# Mutations in a minibinder against a Lactobacillus crispatus RelE/StbE toxin

The target was a type II toxin-antitoxin system mRNA interferase toxin of the RelE/StbE family from Lactobacillus crispatus.

Target sequence: MKRRELRYEEACKKDLKFLSKVDRTIITDVKAAVDILLDYELLPDEYKDHPLQRLYSGYNDFHVRDPEKGEKPDDKNDVVIYKLQNSGKKLLLVRVGSHLKLFHDQYSSK

Starting binder sequence: MTLREAIKEAKEKALKEVEAEGEEVDEAMKQKADDLYEFLITYFGDDDDDDDPDYNVEEFAAIIIRYIRLSRRHLRFLKSQQ

Predicted starting complex, target first:
Amino acid sequence: MKRRELRYEEACKKDLKFLSKVDRTIITDVKAAVDILLDYELLPDEYKDHPLQRLYSGYNDFHVRDPEKGEKPDDKNDVVIYKLQNSGKKLLLVRVGSHLKLFHDQYSSK
Amino acid sequence: MTLREAIKEAKEKALKEVEAEGEEVDEAMKQKADDLYEFLITYFGDDDDDDDPDYNVEEFAAIIIRYIRLSRRHLRFLKSQQ
């Protein structure tokens, strides 16, 4: 498989800059997962990568941080929303942020 | 100290710490550290990159160690898929 071309929406760039100021480890976790998506078709199961519902068809999300043992799932569970374009030759990163914020504000299909 | 200097020092510290814990520091690991260095400059640097605060080298080193270990776990997973 040929390595995909990485692109960021402006909103995603702003998300990453914001997160780098409030949780410096998140952007490295995002980078590690994106590195896989650039060269491979699937993420490890731990990321729970899945397609989004009808209104956002063609978009996927994956979880960068799962709760560790003893942690509660909450609005600090960060996700990455992405889309493959040009028959999978381009990887577009759309948003990064807490599940609650992203799906409450923009990407809720329910 | 500039952000570039802090992250460069942190990269060297991270690689030494990984090696001291018994992990082999090969060229693939060094390349991963270099890739992360450039990425961190992009996102920890504000538009006013000369705003010369006291950067925490140990914090950056911990971030680099985390990334290296995560990348190694991913590599093991990907090899198991072949």
């Amino acid at each position: 498989m040929k390595r995909r071309e990485l692109r960021y929406e402006e909103a995603c760039k702003k998300d990453l800059k914001f997160l780098s100021k409030v949780d410096r480890t998140i952007i490295t976790d995002v980078k590690a997962a994106v590195d896989i998506l650039l060269d491979y078709e699937l993420l490890p199961d731990e990321y729970k990568d899945h397609p989004l519902q009808r209104l956002y068809s063609g978009y996927n999300d994956f979880h960068v941080r799962d709760p560790e043992k003893g942690e509660k799932p909450d609005d600090k569970n960060d996700v990455v929303i992405y889309k493959l374009q040009n028959s999978g030759k381009k990887l577009l990163l759309v948003r990064v942020g807490s599940h609650l914020k992203l799906f409450h504000d923009q990407y809720s299909s329910k | 100290m500039t952000l570039r200097e802090a992250i460069k020092e942190a990269k060297e510290k991270a690689l030494k710490e990984v090696e001291a814990e018994g992990e082999e520091v090969d060229e693939a690991m060094k390349q991963k550290a270099d890739d992360l260095y450039e990425f961190l400059i992009t996102y920890f640097g504000d538009d006013d990159d000369d705003d010369d605060p006291d950067y925490n080298v140990e914090e950056f080193a911990a971030i680099i160690i985390r990334y290296i270990r995560l990348s190694r776990r991913h590599l093991r997973f990907l090899k198991s898929q072949q």

All structures and binding effects described here were computed rather than measured.

## 1. F44N, F60K and Y67N

Binder F44 lay against target S20, R24 and I27, and F60 grazed target R24. Binder Y67 covered target T28, K31 and A32 and hydrogen-bonded to K31 and D35. The mutant carrying F44->N, F60->K and Y67->N had a looser predicted hold than the starting design. N44 made no stable contact, K60 placed a positive charge near target R24, and N67 reached only target T28. Lost aromatic surface and charge repulsion probably both contributed.

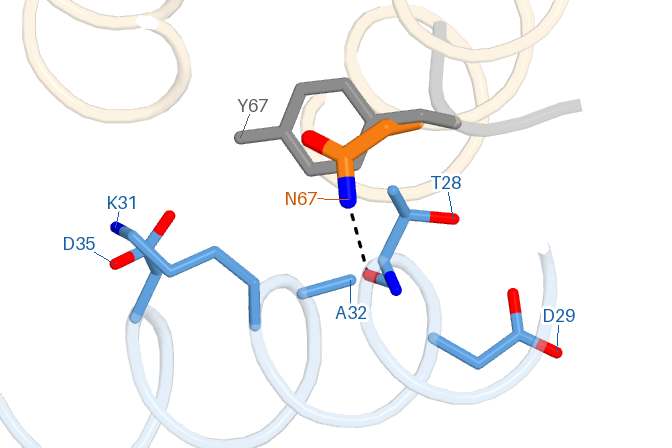
Y67->N beside target T28, K31, A32 and D35, with the old side chain gray, the new one orange and target residues blue. Each close-up shows one of several predicted models, with close polar atoms joined by dashes; a bond that most other predictions lack is treated as absent in the text.

## 2. K32E and D35Y

K32->E replaced a salt bridge partner of target D35, while binder D35->Y changed a residue that only brushed target K31. The binder was predicted to bind worse. E32 found no partner and Y35 stayed peripheral, suggesting that the bridge was lost without compensation.

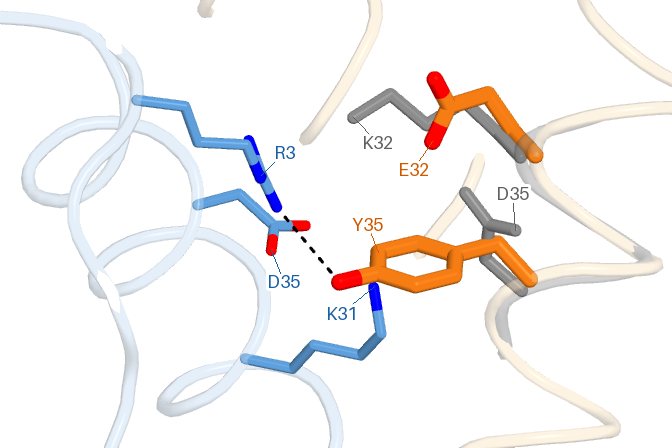
Binder D35->Y and K32->E with target R3, K31 and D35.

## 3. F39E, Y43T and D47E

Binder F39 rested on target I27 and K31, Y43 touched target L16 and hydrogen-bonded to S20, and D47 paired with target K17. With F39->E, Y43->T and D47->E in place, predicted affinity was essentially unchanged, and the starting design was retained. E39 still met target K31, but T43 and E47 made only glancing contacts. These losses did not explain the neutral result.

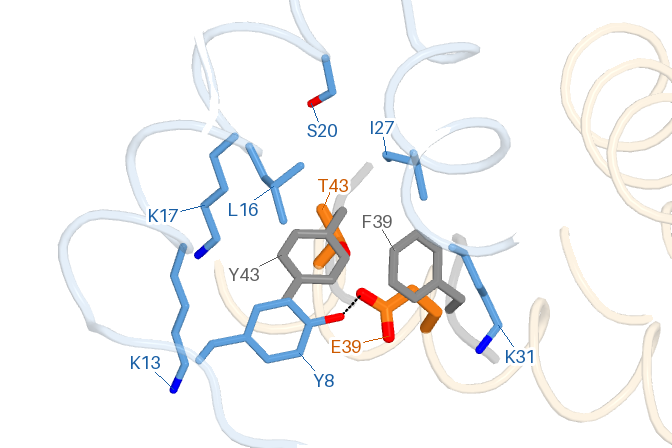
Y43->T and F39->E with target L16, S20, I27 and K31.

## 4. K32W and Y43F

K32->W removed the bridge to target D35, and Y43->F removed the hydroxyl from the ring beside target L16 and S20. The modelled hold was firmer, and this mutant became the best design so far. W32 had no stable contact, whereas F43 nestled against target Y8, K13 and L16. A wholly nonpolar ring may have suited this patch, although neither mutation was tested alone.

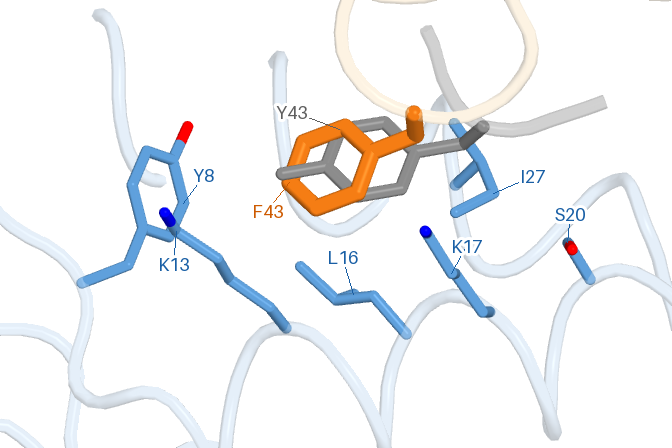
Y43->F with target Y8, K13, L16 and S20.

## 5. A28K and D48F

Neither binder A28 nor D48 had a persistent target contact. After A28->K and D48->F, the binder was expected to bind better, and both were carried forward. K28 formed a salt bridge with target D39, and F48 lay against target R24. Binder W32 now also engaged target K31, D35 and I36. The gain plausibly came from extending the interface at both ends of the second helix.

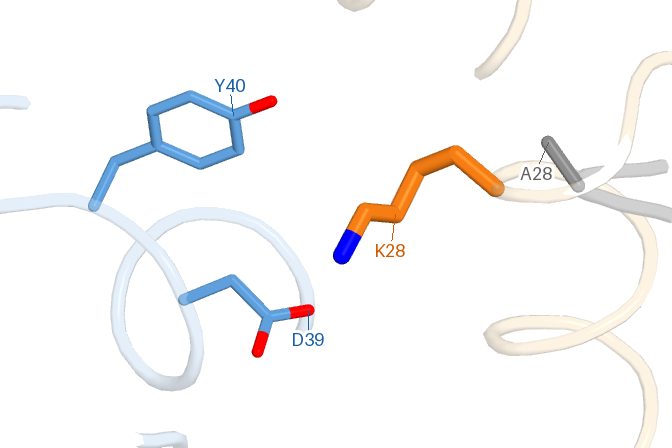
A28->K with target D39 and Y40, the old binder superimposed on the new pose.

## 6. F39V, D47L and I63L

Binder F39 now contacted target L6, Y8, I27 and K31, D47 skimmed target K21, and I63 sat on target R24 and T28. Once F39->V, D47->L and I63->L were introduced, computed affinity was higher, and all three were kept. V39 touched only target K31, L47 leaned on K21, and L63 met R24 and T25. Binder E59 also packed against target R24. Nonpolar contact with the long stems of lysine and arginine may have outweighed the lost ring.

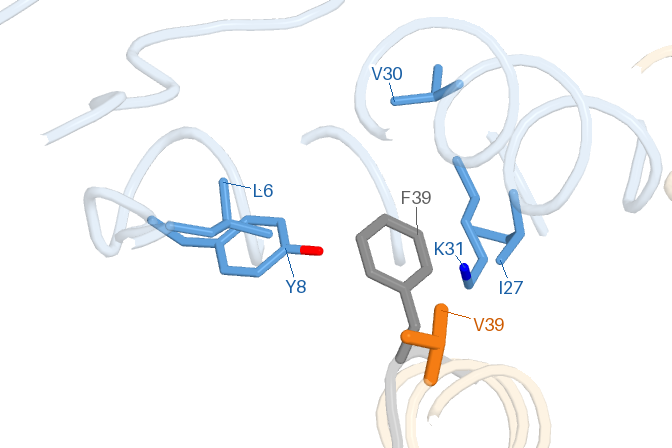
F39->V with target L6, Y8, I27 and K31.

## 7. L36K and F48W

Binder L36 lay against target K31, and F48 against target R24. Compared with the best design so far, the L36->K, F48->W mutant had a far looser predicted hold. K36 bridged to target D35, but W48 scarcely reached R24. Binder K28 lost target D39, and W32 lost target K31 and D35. The new charge pair apparently could not offset these losses.

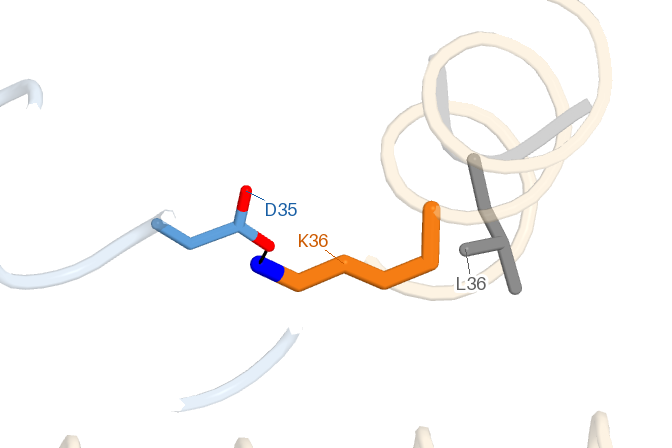
L36->K with target D35, the old binder superimposed on the new pose.

## 8. L36F and Q81N

L36->F enlarged the side chain on target K31, and Q81->N altered a position with no lasting contact. The binder was predicted to bind much worse. N81 stayed free and F36 spread across target I27, T28 and K31, but binder W32 lost target K31, D35 and I36. Position 36 may have needed leucine's particular shape to keep the neighbouring tryptophan seated.

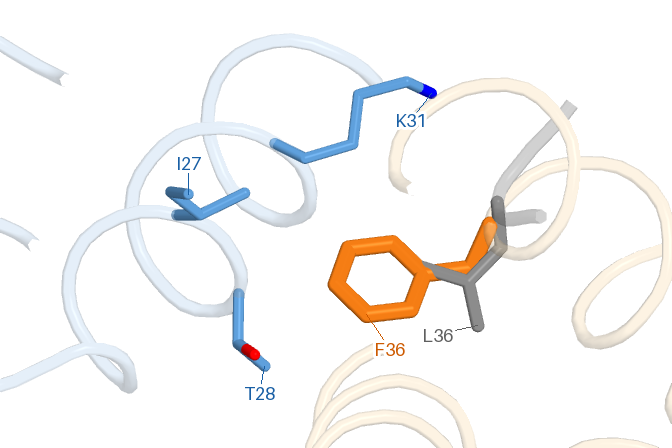
L36->F with target I27, T28 and K31.

## 9. D35G and H74G

Binder D35 paired with target K31, despite lying near the like-charged target D35. Binder H74 fitted against target A32, I36 and Y47, hydrogen-bonding to the last. With D35->G and H74->G, expected affinity was far lower. Both glycines made only marginal contact. Besides removing these interactions, glycine's flexibility probably destabilized the two helices.

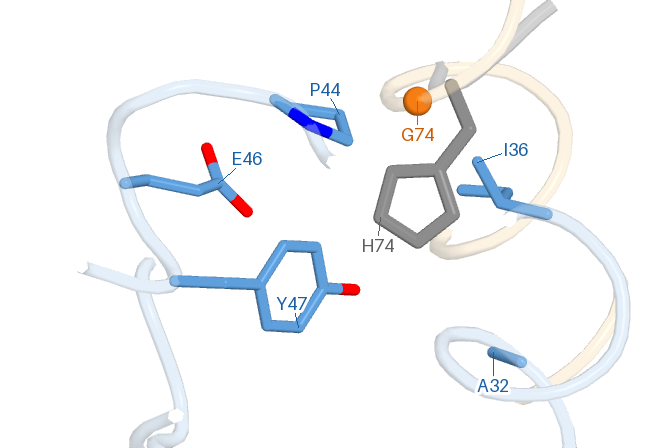
H74->G with target A32, I36 and Y47.

## 10. D46F, L47R and L70F

Binder D46 bridged to target K17, L47 touched target K21, and L70 rested on target A32. The combination of D46->F, L47->R and L70->F loosened the modelled hold greatly. F46 hardly met target K17, R47 lay against that lysine, and F70 covered target D29 and A32. The K28 bridge and some W32 contacts also disappeared. Making the binder loop more positive beside two target lysines was one likely cost.

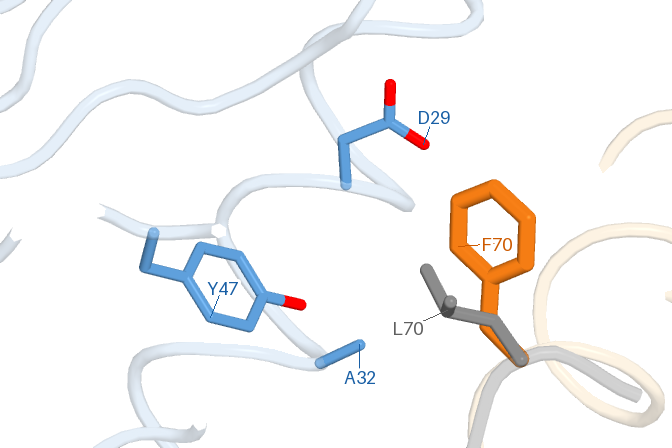
L70->F with target D29, A32 and Y47.

## 11. W32K, L63Q and H74T

Binder W32 contacted target D35, I36 and Y40 and hydrogen-bonded to K31 and D39. L63 sat on target R24 and T25, and H74 on target A32, I36 and Y47. After W32->K, L63->Q and H74->T, predicted binding was much worse. No reliable complex emerged, so new contacts could not be assigned. Changing three separate anchors at once may have left too little complementary surface.

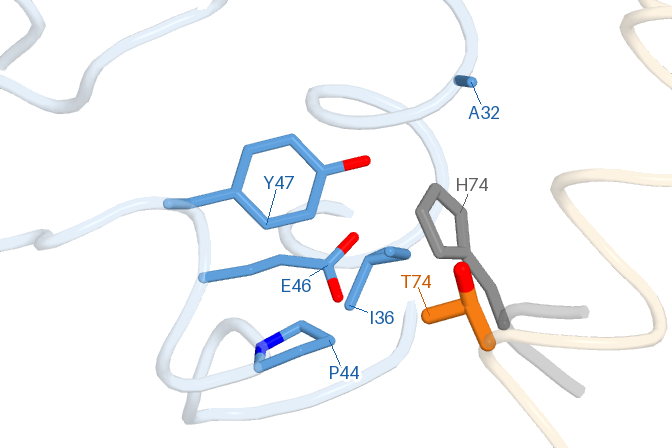
H74->T with target A32, I36 and Y47.

## 12. D26S and L78I

D26->S changed a loop residue without stable target contacts, and L78->I reshaped a side chain touching target I36 and Y40. Computed affinity was lower. S26 remained unengaged and I78 kept only target Y40, while binder K28 lost its bridge and W32 some contacts. Isoleucine, branching nearer the backbone, may have fitted less well, although an indirect loop effect remained possible.

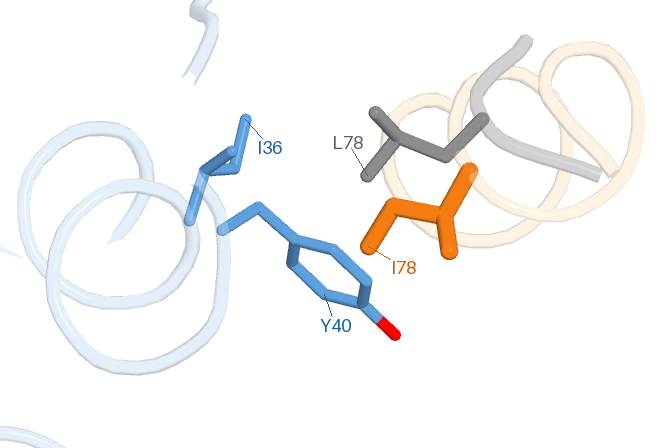
L78->I with target I36 and Y40.

## 13. L36P and L47E

Binder L36 and L47 lay against target K31 and K21, respectively. The L36->P, L47->E mutant had a far looser predicted hold. P36 still touched target K31, E47 bridged to target R24, and binder D35 gained a bridge to target R3. These contacts did not explain the decline, but proline may have distorted the second helix.

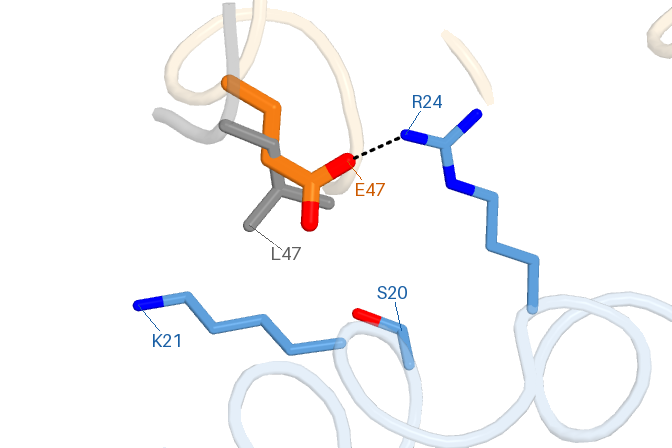
L47->E with target S20, K21 and R24.

## 14. L36D, V39A and L63Y

Binder L36 and V39 both met target K31, and L63 met target R24 and T25. With L36->D, V39->A and L63->Y, the binder was expected to bind much worse, and its placement on the target was too uncertain to interpret. Reduced nonpolar cover for target K31 and crowding at binder position 63 were possible causes.

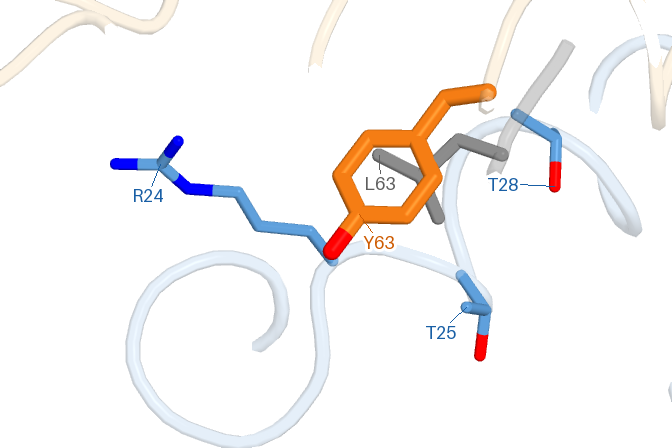
L63->Y with target R24, T25 and T28.

## 15. F48I, L75M and L78R

Binder F48 lay on target R24, L75 grazed target Y40, and L78 touched target I36 and Y40. Once F48->I, L75->M and L78->R were present, predicted affinity was far lower. I48 and M75 made no stable contacts, R78 retained only target Y40, and the K28 bridge and some W32 contacts were lost. Poorer packing at both edges of the interface was a likely reason.

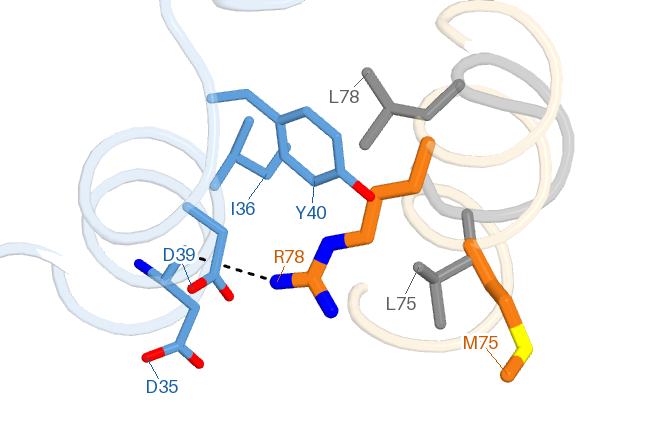
L78->R and L75->M with target I36, D39 and Y40.

## 16. Q31E, W32R and Y67F

Binder Q31 brushed target R3 and D39, W32 engaged target K31, D35, I36, D39 and Y40, and Y67 hydrogen-bonded to target K31 and D35. The Q31->E, W32->R, Y67->F mutant had a much looser modelled hold. E31 made no stable contact, and R32 bridged to target D39 but approached the like-charged R3. F67 kept its packing without the hydrogen bonds, and binder D35 switched from target K31 to R3. The lost indole and hydroxyl may both have mattered.

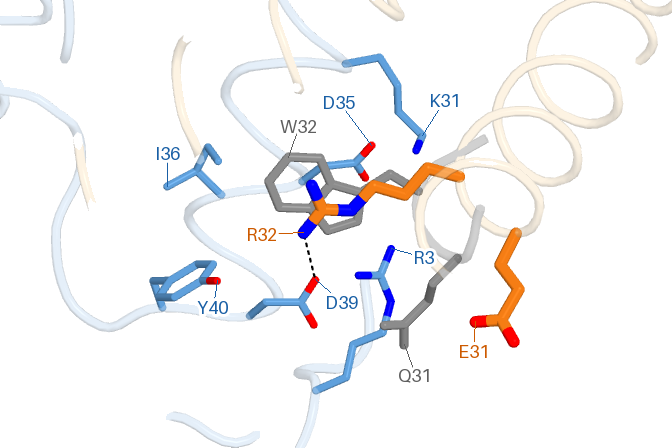
W32->R and Q31->E with target R3, D35, D39 and Y40.

## The final design and what the target favors

Mutant 6 was the best design overall, carrying A28->K, K32->W, F39->V, Y43->F, D47->L, D48->F and I63->L. It was predicted to bind far better than the starting design, with a confidently modelled interface.

Final binder sequence: MTLREAIKEAKEKALKEVEAEGEEVDEKMKQWADDLYEVLITFFGDLFDDDDPDYNVEEFAALIIRYIRLSRRHLRFLKSQQ

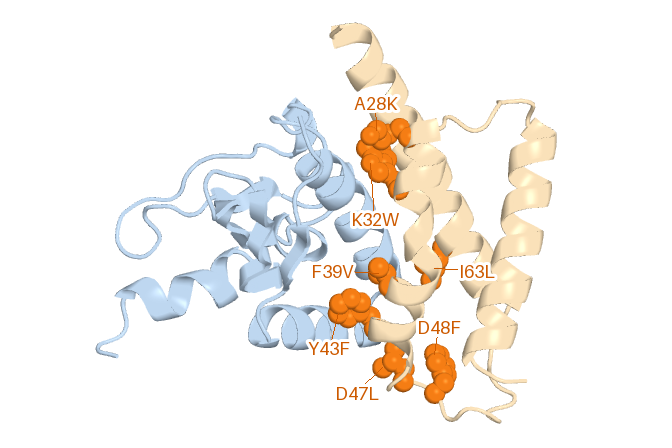
The final complex, with the target pale blue, the binder pale orange and the mutated side chains as orange spheres.

The predictions favored broad nonpolar cover of the target's helical face, though each inference came from combined mutations. Binder F43 suited target Y8, K13 and L16, and W32 suited the region around target I36 and Y40. Binder F44, F48 and L63 surrounded target R24, L47 covered K21, and L36 and V39 covered K31. Binder L70, F77 and L78 extended this cover to target A32, P44 and Y40.

Rings able to hydrogen-bond were favored at binder Y67, facing target K31 and D35, and H74, facing target Y47. Complementary charges completed the interface: binder K28, D35, D46, E59 and R66 paired with target D39, K31, K17, R24 and D29, respectively.

The predictions argued against replacing binder L36, W32, Y67 or H74, placing glycine or proline in the helices, adding positive charge near target K17 or R24, and trading established nonpolar contacts for new salt bridges.